Student: The target is the bacterial nitrogen regulatory protein P-II: MEFNLIICSSTLEEEIMGFFKSNGITSYTVLPMAVGSGNGGGTRFDNEIWPGQNMVIMVCLHEKQHEALRNLVSEYRKNDIREGLKLFTLGLKEVI

The starting antibody Fv, with heavy (HC) and light (LC) chains each numbered sequentially, is: VH: QVQLQESGGGLVQPRGSLKLSCAASGFTFRYSFMNWVRQAPGKGLEWVARIGNKANNYATYYADSVRDRFTISRDDSQSMLYLQMNNLKTEDTGIYYCVRDTLYASLPYWGQGTTLTVSS VL: DIQLTQSPSSLAVSAGEKVTMNCKSSQNLPLENGKSNYLAWYRQKPGQSPKLLIYWSDFQQSGVPDRFTGSGSGTDFTLTISSVQAEDLAVYYCKQSKSRVTFGGGTKLEIK

Tutor: Every structure and binding outcome here is computed, not measured.

Student: LC Pro30, in CDR-L1, has no steady target contact. What's Pro30→Leu likely to do to binding?

Tutor: Likely nothing. Leucine makes no steady contact either, so the starting design remains the current lead.

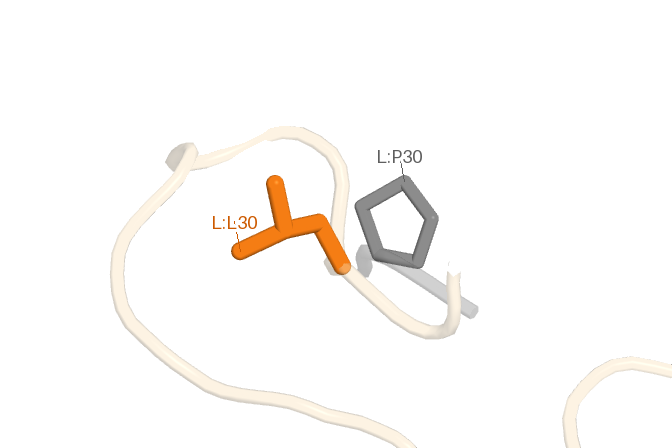
LC Pro30→Leu, with no target residue near enough to draw; close-ups show old side chains gray, new ones orange and target residues blue. Throughout, dashed lines are the polar contacts of just the one model drawn; only those that persist from model to model count as bonds in the text.

Student: LC Asp58, in CDR-L2, forms a salt bridge with target Lys64. Does Asp58→Glu gain or lose affinity?

Tutor: Neither, as predicted. Glutamate keeps the bridge but sits near the target's like-charged Glu67, so its extra reach seems to buy nothing.

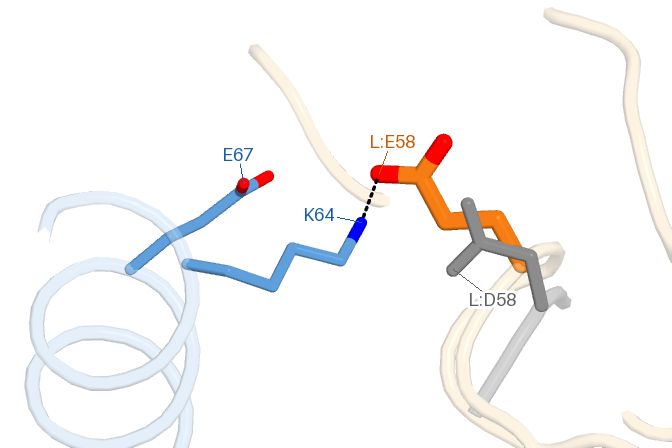
LC Asp58→Glu with target Lys64 and Glu67.

Student: HC Thr28, in CDR-H1, hydrogen-bonds through its backbone to target Glu14, and LC Phe59, in CDR-L2, rests against target Lys64, Glu67 and Ala68. Say whether HC Thr28→His + LC Phe59→Met raises binding.

Tutor: It doesn't; predicted binding falls sharply, and the complex cannot be placed reliably. Losing the flat ring against that helix may matter, but the two mutations can't be separated.

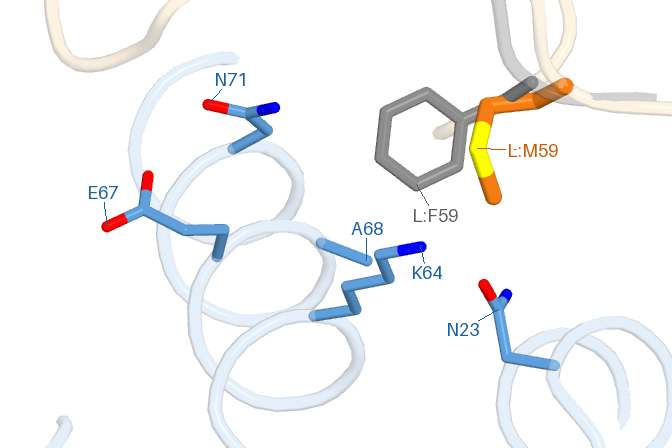
LC Phe59→Met with target Asn23, Lys64, Glu67, Ala68 and Asn71.

Student: HC Phe33, in CDR-H1, lies against target Asn79 and Ile81. What should Phe33→Gln do?

Tutor: Likely little. Glutamine loses that packing, and CDR-H2 loses contacts with target Asn79, Arg82 and Glu83. Gains elsewhere, including a hydrogen bond from LC Tyr38 to target Glu75, may compensate.

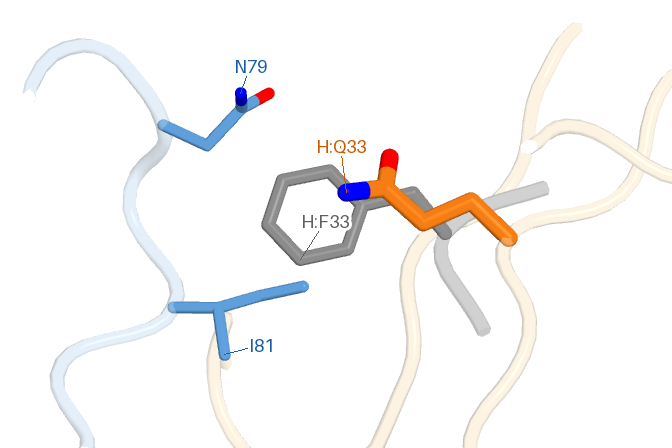
HC Phe33→Gln with target Asn79 and Ile81.

Student: LC Tyr38, in CDR-L1, packs against target Glu75 and Lys78. Is affinity gained or lost with Tyr38→Phe?

Tutor: The prediction is about level. Phenylalanine covers the same residues, suggesting the hydroxyl is dispensable.

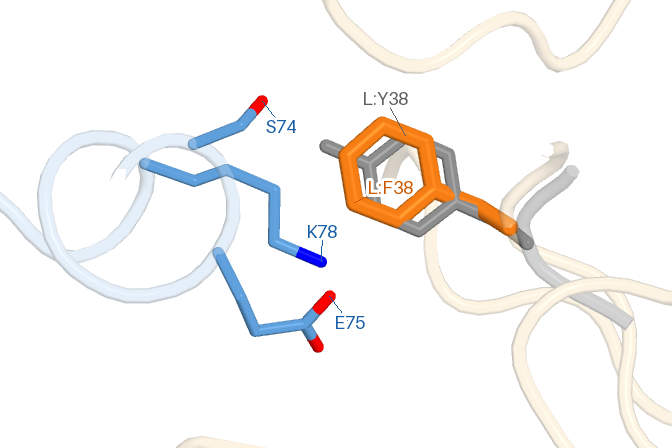
LC Tyr38→Phe with target Ser74, Glu75 and Lys78.

Student: HC Leu103, in CDR-H3, touches target Glu15, Leu72 and Tyr76, with a backbone hydrogen bond to Glu15. Does Leu103→Asn raise binding?

Tutor: No, predicted binding drops steeply, with no trustworthy pose. A polar amide probably suits this largely hydrophobic patch poorly, shedding water without finding replacement partners.

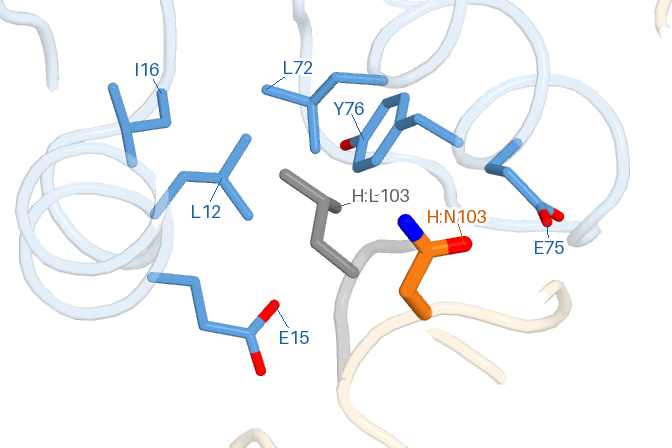
HC Leu103→Asn laid onto the earlier design's pose, with target residues including Glu15, Leu72 and Tyr76.

Student: LC Leu31, in CDR-L1, leans on target Asn71. What's Leu31→His likely to do?

Tutor: Likely diminish binding. Histidine touches target Asn71 and Ser74, while HC Ala55 loses its backbone bond to target Arg82. The local contacts don't explain the decline.

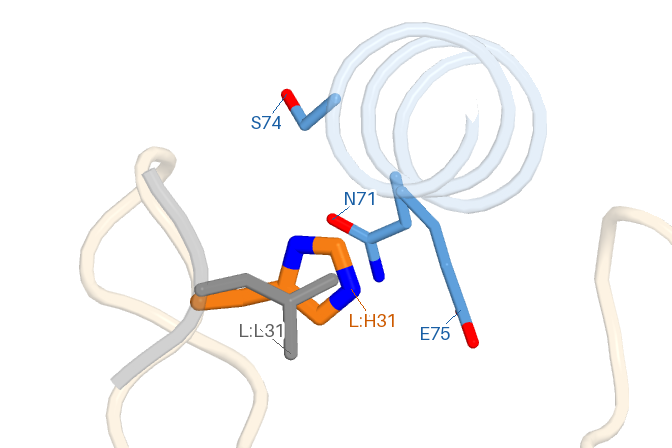
LC Leu31→His with target Asn71, Ser74 and Glu75.

Student: Back at HC Leu103, against target Glu15, Leu72 and Tyr76, does Leu103→His gain or lose affinity?

Tutor: It is predicted to lose affinity, less severely than asparagine, though again the pose is uncertain. Both results suggest this spot dislikes polar side chains.

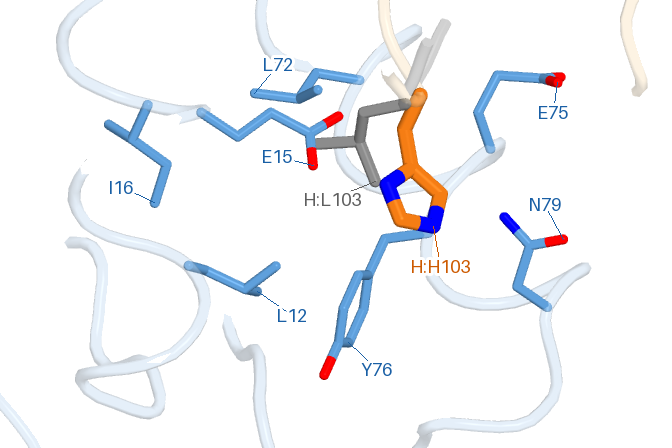
HC Leu103→His with target residues including Glu15, Leu72, Tyr76 and Asn79.

Student: HC Tyr31, in CDR-H1, sits against target Thr11. Say whether Tyr31→Arg raises binding.

Tutor: It does in the prediction, and this becomes the current lead. Arginine packs against target Thr11 and Leu12, hydrogen-bonds to the Thr11 backbone and forms a salt bridge with Glu83. A long, positive side chain plausibly suits these acidic surroundings. Elsewhere, LC Glu32 gains a bridge to target Arg77, and HC Leu103 slips off target Leu72.

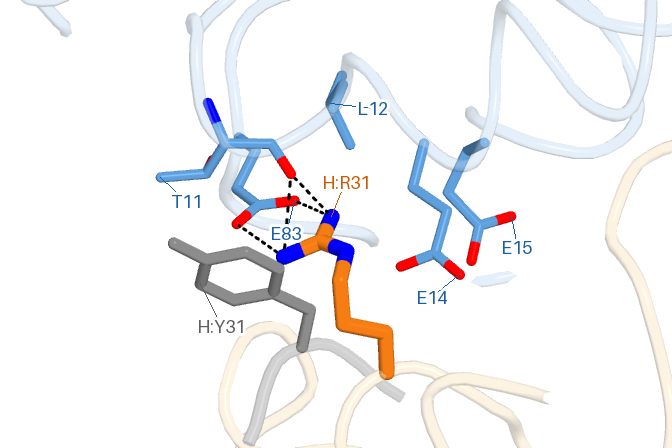
HC Tyr31→Arg with target Thr11, Leu12, Glu14, Glu15 and Glu83.

Student: LC Tyr38 still covers target Glu75 and Lys78. What would Tyr38→Val do?

Tutor: Likely weaken binding. Valine only grazes Glu75, and LC Glu32 loses its new bridge. Since phenylalanine was tolerated, a ring's reach and breadth seem to be what counts.

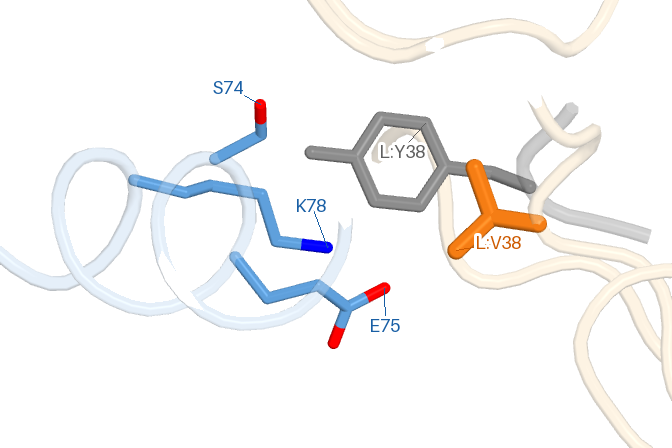
LC Tyr38→Val with target Ser74, Glu75 and Lys78.

Student: HC Phe33 contacts target Asn79 and Ile81. Does Phe33→Trp gain or lose affinity?

Tutor: It loses predicted affinity. Tryptophan holds no steady contact, and CDR-H2 lets go of target Asn79, Arg82 and Glu83. Glutamine shed those contacts without penalty, so they can't be the whole reason; the larger ring may fit awkwardly.

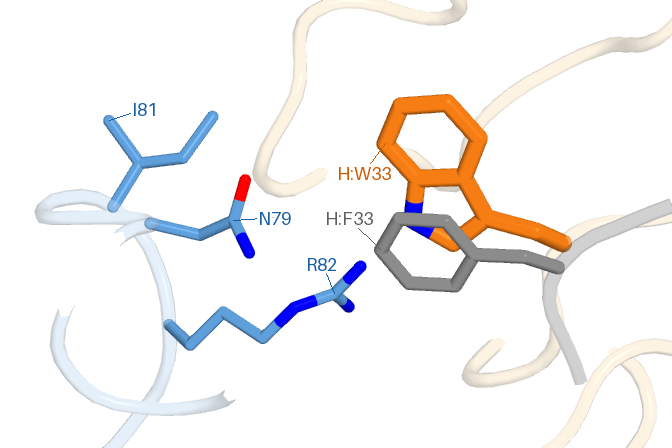
HC Phe33→Trp with target Asn79, Ile81 and Arg82.

Student: HC Gly52, in CDR-H2, has no steady target contact, and HC Leu103 now touches just target Tyr76. Does HC Gly52→Arg + HC Leu103→Phe raise binding?

Tutor: No, it lowers modelled binding. Both new residues hydrogen-bond to target Asn79, and phenylalanine packs against target Glu15, Leu72, Tyr76 and Ile81. However, HC Arg50 loses Asn79, and HC Ala55 loses target Arg82 and Glu83. Crowding is possible, but this design can't show which mutation is responsible.

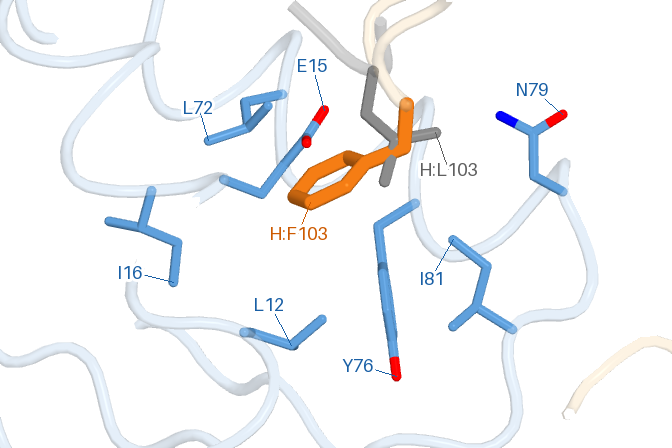
HC Leu103→Phe with target residues including Glu15, Leu72, Tyr76, Asn79 and Ile81.

Student: LC Glu32, in CDR-L1, pairs with target Arg77. What's Glu32→Val likely to do?

Tutor: Likely diminish binding greatly, leaving no dependable pose. Valine cannot form the salt bridge. The starting design managed without it, though, so a branched hydrophobic residue may also disturb this loop.

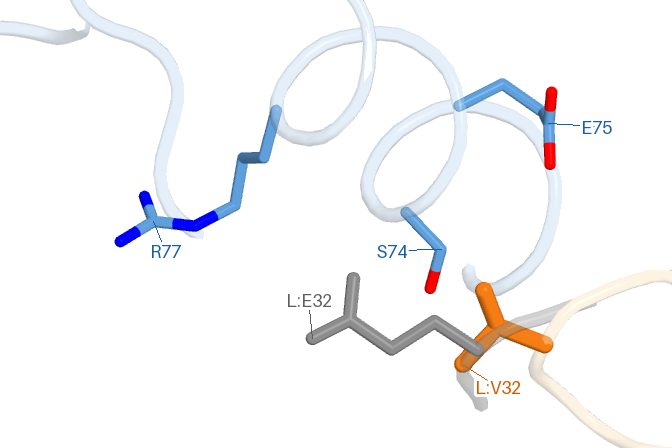
LC Glu32→Val with target Ser74, Glu75 and Arg77.

Student: Neither HC Ala105, in CDR-H3, nor LC Gln61, in CDR-L2, steadily touches the target. Does HC Ala105→Gly + LC Gln61→Glu gain or lose affinity?

Tutor: It gains predicted affinity, and both carry forward into the current lead. Neither new residue makes steady contact, but HC Arg31 adds a salt bridge to target Glu15, and HC Tyr104 packs against target Leu72. The effect looks indirect, perhaps through loop adjustment, and neither mutation can be credited alone.

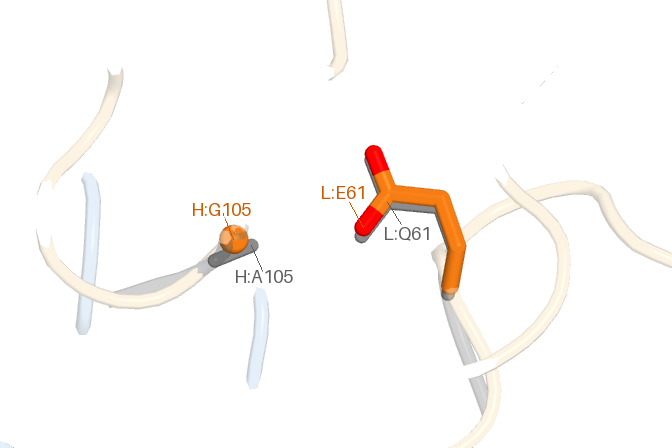
HC Ala105→Gly + LC Gln61→Glu, with no target residue near enough to draw.

Student: LC Ser97, in CDR-L3, hydrogen-bonds through its backbone to target Lys78. Say whether Ser97→His raises binding.

Tutor: It is predicted to, and it joins the current lead. Histidine keeps the backbone bond while packing against and hydrogen-bonding to target Glu75. Its polar ring apparently reaches a partner that serine could not.

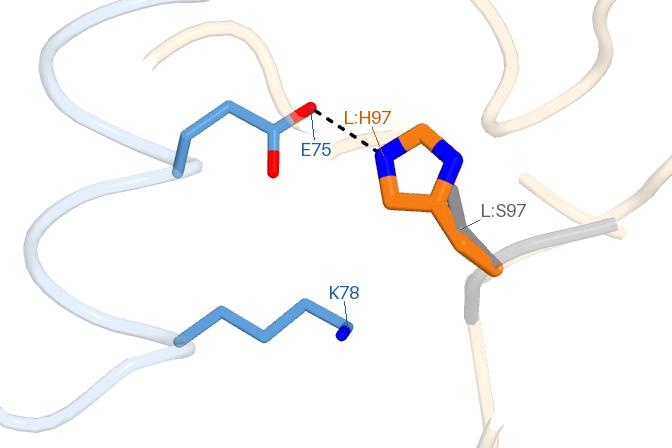
LC Ser97→His with target Glu75 and Lys78.

Student: HC Leu103 rests on target Tyr76. What's Leu103→Phe likely to do by itself?

Tutor: Likely nothing, so leucine stays. Phenylalanine also reaches target Glu15, Leu72 and Ile81, suggesting that hydrophobic character matters more here than extra contact. That casts suspicion on HC Gly52→Arg in the earlier pair, although the lead has changed since.

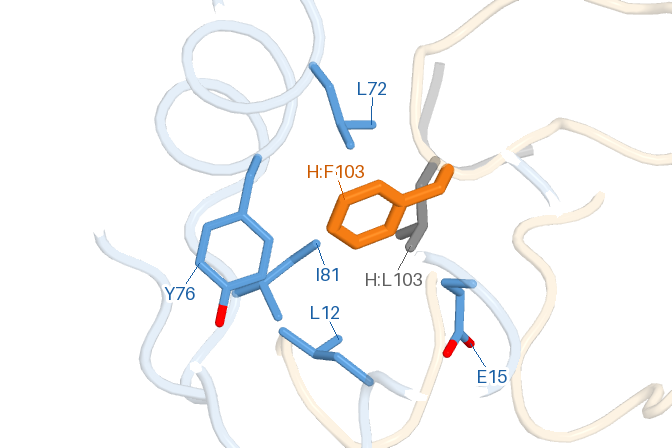
HC Leu103→Phe with target Leu12, Glu15, Leu72, Tyr76 and Ile81.

Student: Which design is best overall?

Tutor: The one carrying HC Tyr31→Arg + HC Ala105→Gly + LC Gln61→Glu + LC Ser97→His. It is predicted to bind far better than the start, with moderate confidence in its interface: VH: QVQLQESGGGLVQPRGSLKLSCAASGFTFRRSFMNWVRQAPGKGLEWVARIGNKANNYATYYADSVRDRFTISRDDSQSMLYLQMNNLKTEDTGIYYCVRDTLYGSLPYWGQGTTLTVSS VL: DIQLTQSPSSLAVSAGEKVTMNCKSSQNLPLENGKSNYLAWYRQKPGQSPKLLIYWSDFQESGVPDRFTGSGSGTDFTLTISSVQAEDLAVYYCKQHKSRVTFGGGTKLEIK

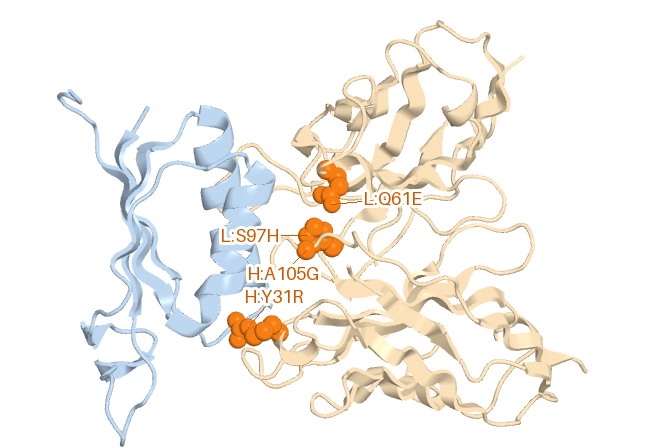
The final complex, with the target pale blue, the binder pale orange and side chains that differ from the start as orange spheres.

Student: What does this target want from a binder?

Tutor: The predictions favor a hydrophobic center: leucine or phenylalanine at HC 103 against target Tyr76, with HC Tyr104 on target Phe19 and Leu72. LC Trp56 and Phe59 lie along the helix bearing target Ala68, though neither was changed alone, and CDR-H2 holds the target's loop around Arg82.

Around that center, they favor arginine at HC 31 for target Glu15 and Glu83, histidine at LC 97 for target Glu75, and an aromatic ring at LC 38 over target Glu75 and Lys78. Either acid at LC 58 serves target Lys64. They also favor keeping LC Leu31 and Glu32, and HC Gly105 together with LC Glu61.

They disfavor polar residues at HC 103, tryptophan at HC 33, histidine at LC 31, valine at LC 32 or 38, and possibly arginine at HC 52.